The starting design is a 125-residue nanobody modelled against a nucleotidyltransferase family protein from an unclassified Flavobacterium. Nothing here is measured in a lab: the structures and outcomes are all computed.

Target: MSSFGLSSNYITKINSVFHQYFNIDEVIIFGSRAKGNYRDNSDIDLAIKGKLIDLSTLQQIENKLEELYIPNFIDLIIFDKIENPHLVNHINRVGKQFYKKGKSY

Starting nanobody: DVQLVESGGGSVQAGGSLRLSCAASGKTSRIYSMGWFRQAPGKEREGVAAGNTRTGSTYYADSVKGRFTVSLDNAENTVYLQMNSLKPEDTALYYCAASTERGFGRIKAYYVTYWGQGTQVTVSS

Numbering runs sequentially along each chain, with no antibody scheme. The nanobody sits on the target mainly through its CDR3 loop. Its Arg106 forms a salt bridge with target Asp43, and its Lys108 with Asp43 and Asp45. Binder Tyr110 and Tyr111 lie against target Phe30, while binder Glu101 hydrogen-bonds to the target backbone at Glu83 and Asn84. From CDR1, Arg30 pairs with target Glu83.

Each mutant is built from, and compared with, the best design so far, called the reference.

## Mutant 1

Does changing arginine 30 to tyrosine and tyrosine 110 to asparagine disrupt association with the target?

Result: Yes, association is predicted to be severely disrupted.

No reliable pose emerges. In the reference, Tyr110 rests against target Phe30, Gly31 and His90 and hydrogen-bonds to Asp45. Asparagine is probably too short to do both jobs. The CDR1 edit also removes the charge that pairs with target Glu83, so either edit could contribute.

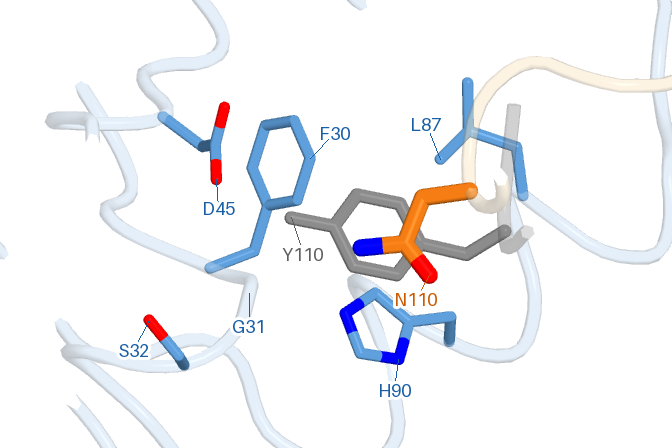
Tyrosine 110 to asparagine near target Phe30, Asp45 and His90, with the old side chain gray, the new one orange and target residues blue. Here and below, any dashes link polar atoms that lie close in one sampled model; a bond that most other predictions lack is treated as absent in the text.

## Mutant 2

Could arginine 106 to histidine, with tyrosine 110 to tryptophan, weaken the interaction?

Result: Yes, the prediction is a much weaker interaction.

The binder again has no dependable placement. Histidine is shorter than arginine and mostly neutral, a poor substitute in the salt bridge to target Asp43. Tryptophan stays aromatic, but is bulkier and lacks tyrosine's hydroxyl. The two effects cannot be separated.

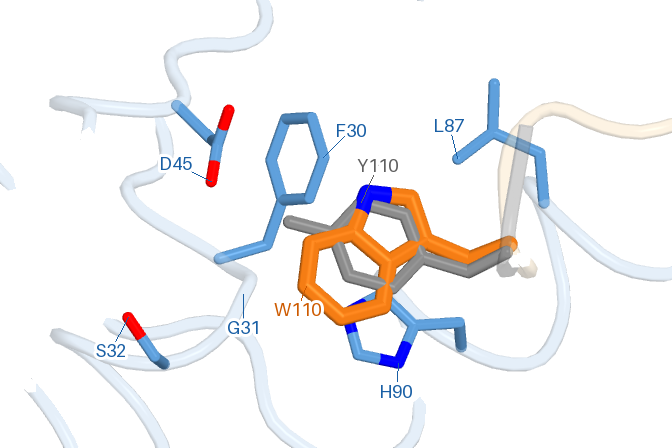
Tyrosine 110 to tryptophan near target Phe30, Gly31 and Asp45.

## Mutant 3

What's the binding verdict on tyrosine 110 to phenylalanine and threonine 113 to isoleucine?

Result: Unfavorable, with far weaker predicted binding.

The pose becomes uncertain. Phenylalanine keeps the ring but cannot hydrogen-bond to target Asp45. Isoleucine adds greasy bulk late in CDR3, where threonine only grazes target Asn84. The missing hydroxyl at 110 is a plausible cause, though it is not tested alone.

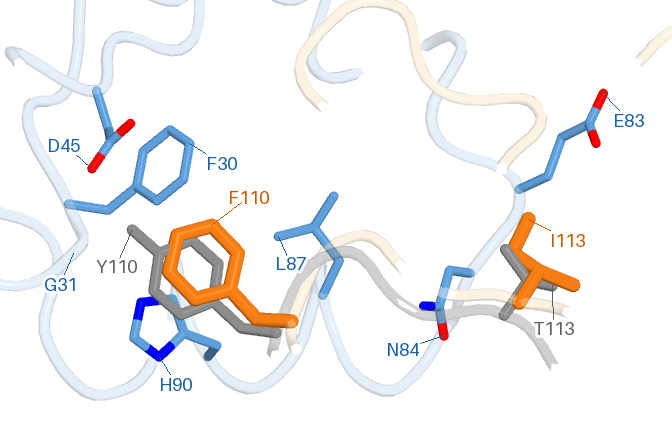
Tyrosine 110 to phenylalanine and threonine 113 to isoleucine, with target Phe30, Asp45 and Asn84.

## Mutant 4

Does changing glutamate 101 to leucine and tyrosine 110 to methionine disrupt association?

Result: Yes, the modelled association suffers greatly.

No convincing pose remains. Binder Glu101 normally nestles against target Ile82, Asn84 and Leu87 while hydrogen-bonding to that loop's backbone. Leucine's side chain cannot make those bonds, and methionine offers neither the ring nor the hydroxyl of Tyr110.

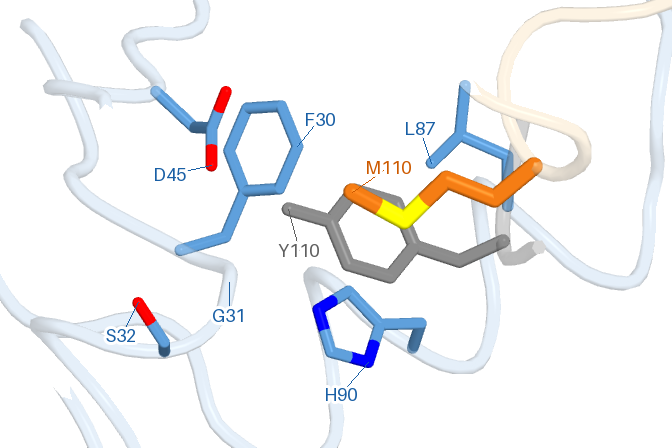
Tyrosine 110 to methionine near target Phe30, Asp45 and His90.

## Mutant 5

Could threonine 100 to valine, with alanine 109 to threonine, weaken the interaction?

Result: Unlikely; it is expected to stay similar.

Both positions are in CDR3. Valine swaps threonine's hydroxyl for a methyl and turns a glancing touch on target Glu83 into firmer packing. Position 109 makes no lasting contact with either side chain. The pair brings no clear gain, so the starting design remains the reference.

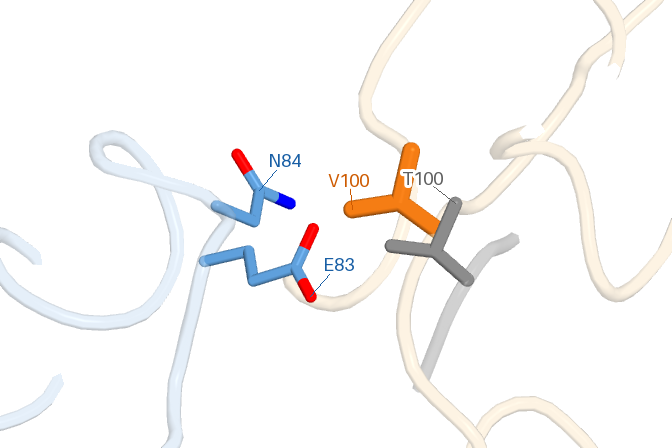
Threonine 100 to valine beside target Glu83 and Asn84.

## Mutant 6

What's the binding verdict on threonine 100 to isoleucine and alanine 109 to aspartate?

Result: Favorable, with stronger predicted binding.

Where threonine only brushes target Glu83, isoleucine settles against both Glu83 and Asn84. Even polar residues offer carbon surfaces for packing, and the longer side chain seems to reach them. Asp109 has no steady target contact, though an indirect contribution is possible. Both edits enter the reference.

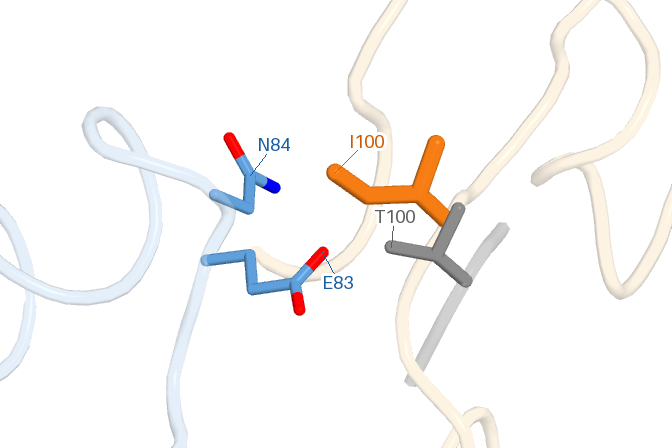
Threonine 100 to isoleucine beside target Glu83 and Asn84.

## Mutant 7

Does changing isoleucine 107 to leucine and threonine 113 to alanine disrupt association?

Result: No, association is predicted to improve.

Position 107, in CDR3, has no stable target contact before or after. Binder Thr113 leans on target Asn84 and hydrogen-bonds to it in the current reference, whereas alanine only skims Asn84 and His86. These contacts do not explain the gain. Both edits are carried forward.

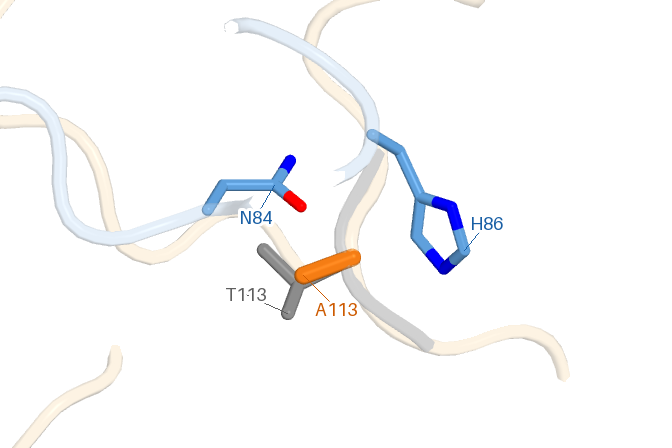
Threonine 113 to alanine near target Asn84 and His86.

## Mutant 8

Could valine 112 to proline weaken the interaction?

Result: Yes, it likely weakens it a great deal.

In the reference, this CDR3 valine lightly touches target Asn84 and His86. Proline makes a backbone hydrogen bond to Asn84, and binder Arg102 and Tyr110 pick up target Leu58 and Leu87, respectively. However, binder Ile100 loses Asn84, and Lys108 loses its packing against Asp45 and its salt bridge to Asp75. Proline's constrained backbone may shift the loop at a net cost.

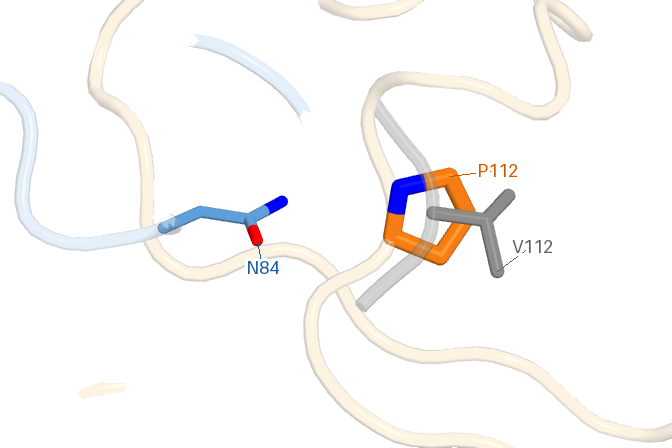
Valine 112 to proline beside target Asn84.

## Mutant 9

What's the binding verdict on tyrosine 110 to lysine and valine 112 to asparagine?

Result: Unfavorable, as computed binding falls sharply.

The binder finds no trustworthy pose. Lysine might seem a good partner for target Asp45, but it lacks the flat ring that lies against Phe30, Gly31 and His90. Asparagine also makes position 112 polar, and its share of the loss is unknown.

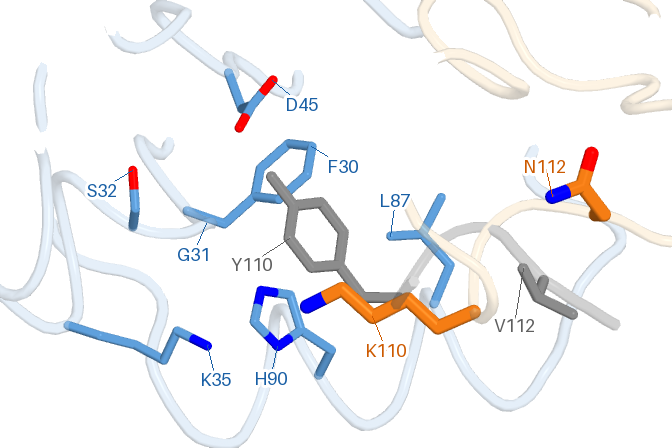
Tyrosine 110 to lysine and valine 112 to asparagine, with target Phe30, Asp45 and His90.

## Mutant 10

Does changing isoleucine 100 to threonine and aspartate 109 to serine disrupt association?

Result: Yes, association is predicted to weaken.

Threonine gives up isoleucine's packing against target Glu83 and Asn84, keeping only a faint touch on Asn84. Position 109 still has no steady partner. This mirrors mutant 6 and supports a larger hydrophobic residue at 100, although 109 changes in both comparisons.

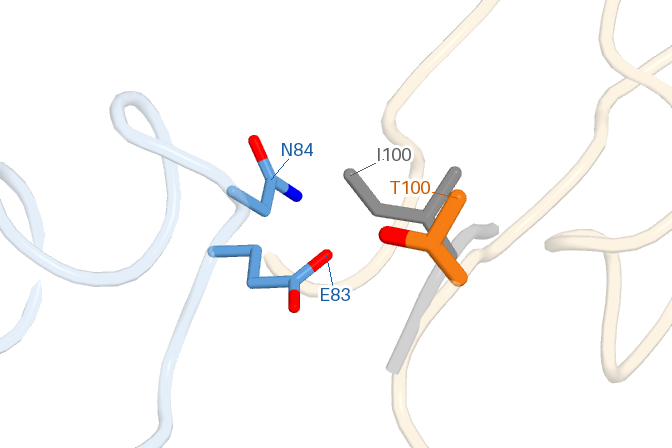
Isoleucine 100 to threonine beside target Glu83 and Asn84.

## Mutant 11

Could isoleucine 100 to valine, with arginine 102 to proline, weaken the interaction?

Result: Yes, a weaker interaction is expected.

The shorter valine holds target Asn84 but lets go of Glu83. Nearby in CDR3, Arg102 reaches Leu55 on a target helix, and proline loses that contact. Each edit removes packing, so both may matter.

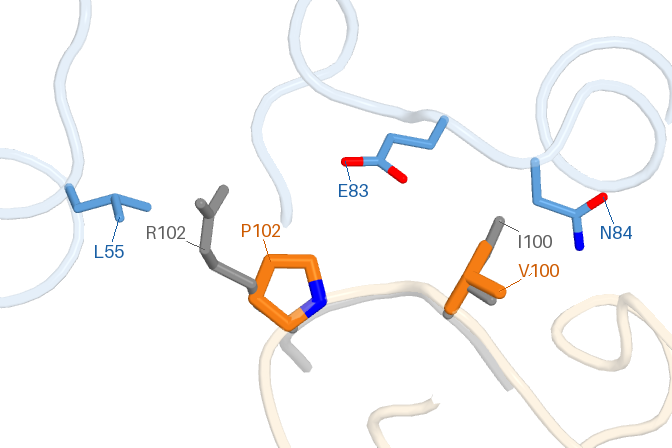
Isoleucine 100 to valine and arginine 102 to proline, with target Leu55, Glu83 and Asn84.

## Mutant 12

What's the binding verdict on arginine 30 to asparagine?

Result: Indifferent, with no real change in predicted binding.

This CDR1 arginine has only marginal contact with target Glu83 in the current reference, and so does asparagine. The salt bridge seen at the start therefore looks dispensable in this setting. The reference keeps Arg30.

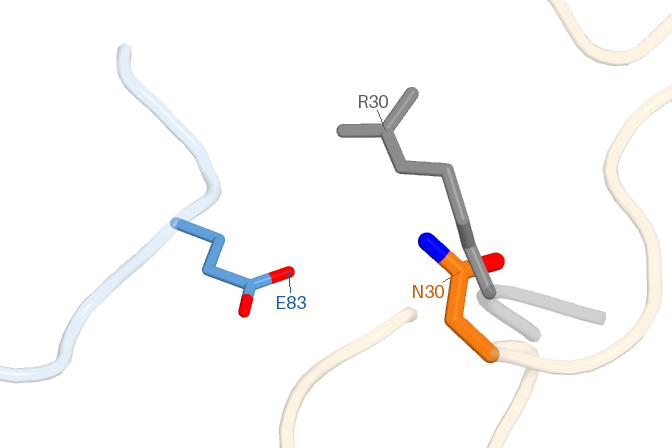
Arginine 30 to asparagine near target Glu83.

## Mutant 13

Does changing tyrosine 110 to phenylalanine and tyrosine 111 to asparagine disrupt association?

Result: Yes, the predicted disruption is large.

Phe110 keeps tyrosine's packing and adds target Leu87, but loses the hydrogen bond to Asp45. Asn111 retains Leu87 and the backbone bond to Asn84, while giving up Tyr111's packing against target Phe30 and Ile77 and its hydrogen bond to Asp75. Binder Arg106 also stops resting against Asp43. Each tyrosine appears to do double duty, covering a nonpolar surface and bonding to an aspartate.

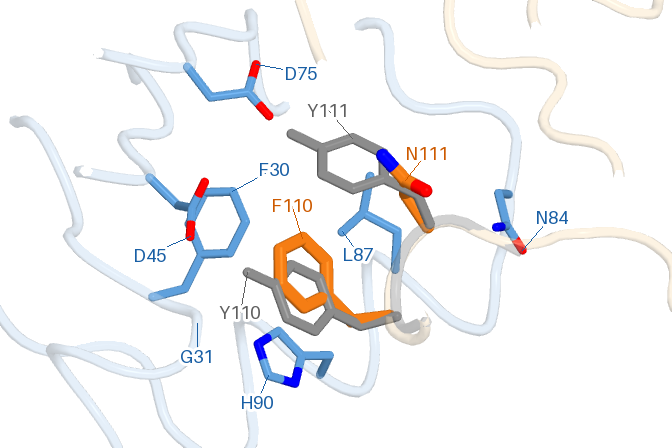
Tyrosine 110 to phenylalanine and tyrosine 111 to asparagine, with target Phe30, Asp45, Asp75 and Leu87.

## Mutant 14

Could arginine 102 to leucine, with tyrosine 110 to glutamate, weaken the interaction?

Result: Yes, it is likely to be far weaker.

No pose is well supported. Glutamate removes the ring and would put a negative charge near target Asp45, where repulsion is plausible. Leucine suits target Leu55 chemically, but has less reach than arginine.

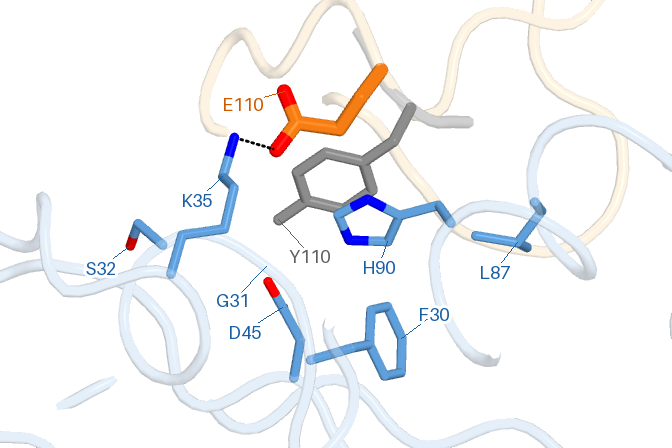
Tyrosine 110 to glutamate near target Phe30, Lys35 and Asp45.

## Mutant 15

What's the binding verdict on arginine 102 to tyrosine and tyrosine 110 to lysine?

Result: Unfavorable, with a steep drop in modelled binding.

The placement is again unreliable, so there is no telling whether Tyr102 could take over arginine's contact with target Leu55. Lys110 recurs from mutant 9 with a different partner edit and the same outcome, suggesting that positive charge cannot replace this tyrosine.

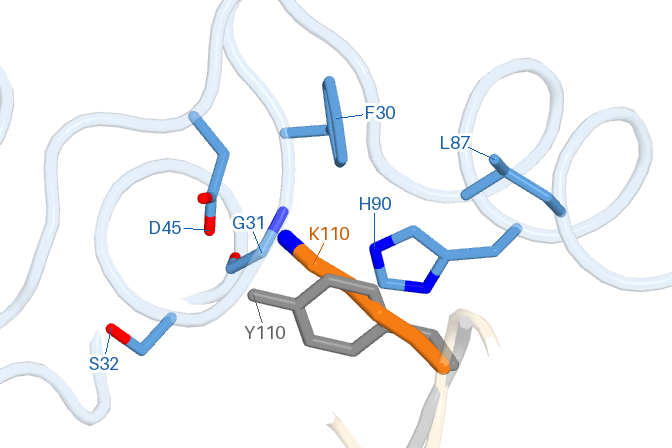
Tyrosine 110 to lysine, with the mutant laid onto the earlier design's pose near target Phe30, Asp45 and His90.

## Mutant 16

Does changing arginine 102 to methionine disrupt association?

Result: Yes, the computed association is weaker.

Methionine is flexible and hydrophobic, yet it fails to keep arginine's contact with target Leu55. This lone edit shows that position 102 matters in the prediction. Arginine's length, its charge or both may hold it against the target.

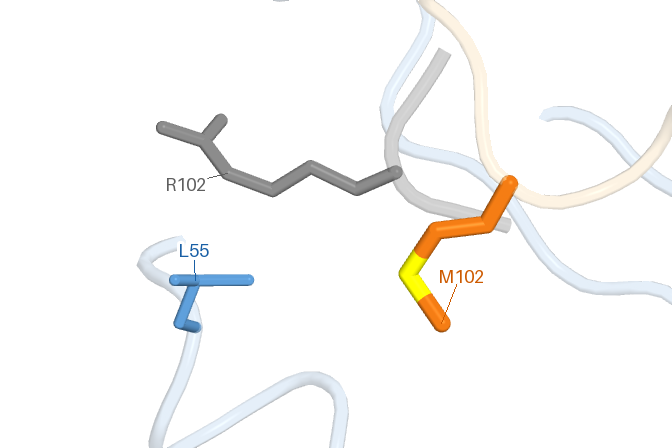
Arginine 102 to methionine near target Leu55.

## Mutant 17

Could phenylalanine 104 to glycine weaken the interaction?

Result: Unlikely; it is predicted to strengthen it.

This CDR3 phenylalanine scarcely meets target Asp75, and glycine makes no steady contact. Meanwhile, binder Arg102 gains packing against target Leu58. Removing a little-used ring and freeing the backbone may let the loop settle better. The edit is kept.

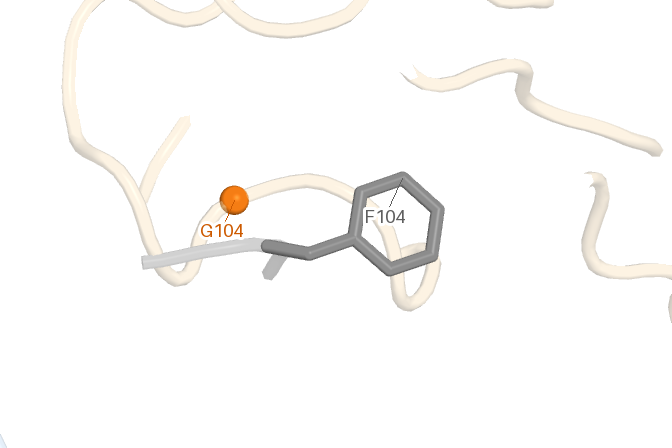
Phenylalanine 104 to glycine, with no target residue close enough to be drawn.

## What this target wants

Mutant 17 is the best design overall, with a confidently modelled interface and far better predicted binding than the start. It carries Ile100, Gly104, Leu107, Asp109 and Ala113, all in CDR3.

Final nanobody: DVQLVESGGGSVQAGGSLRLSCAASGKTSRIYSMGWFRQAPGKEREGVAAGNTRTGSTYYADSVKGRFTVSLDNAENTVYLQMNSLKPEDTALYYCAASIERGGGRLKDYYVAYWGQGTQVTVSS

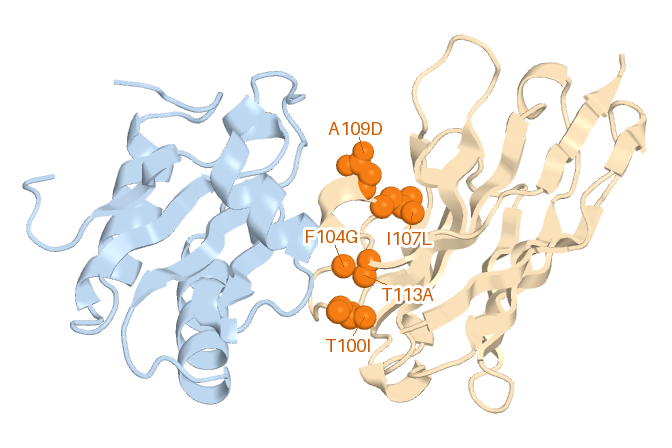
The final complex, with the target pale blue, the binder pale orange and the side chains that differ from the start as orange spheres.

The predictions favor tyrosines at binder positions 110 and 111, with rings against target Phe30 and hydrogen bonds to Asp45 and Asp75, respectively. Every mutant lacking Tyr110 fares far worse, although each carries a second edit.

They also favor long, positive side chains facing the target's acidic residues. In the final model, binder Arg106 pairs with Asp43, and Lys108 with Asp43, Asp45 and Asp75. Binder Arg102 lies along Leu55 and Leu58 and forms a salt bridge with Glu62. Arg30 pairs with Glu83 again, but appears less important.

At the target's Glu83 and Asn84 loop, the preferred binder has hydrophobic Ile100 for packing, Glu101 for hydrogen bonds to the backbone, and Val112 bonding through its own backbone. Small residues fit at 113 and 104, though only the glycine's benefit is shown alone.

The predictions argue against replacing either tyrosine, putting proline at 112, trading Arg102 for a hydrophobic residue or returning position 100 to a small polar one.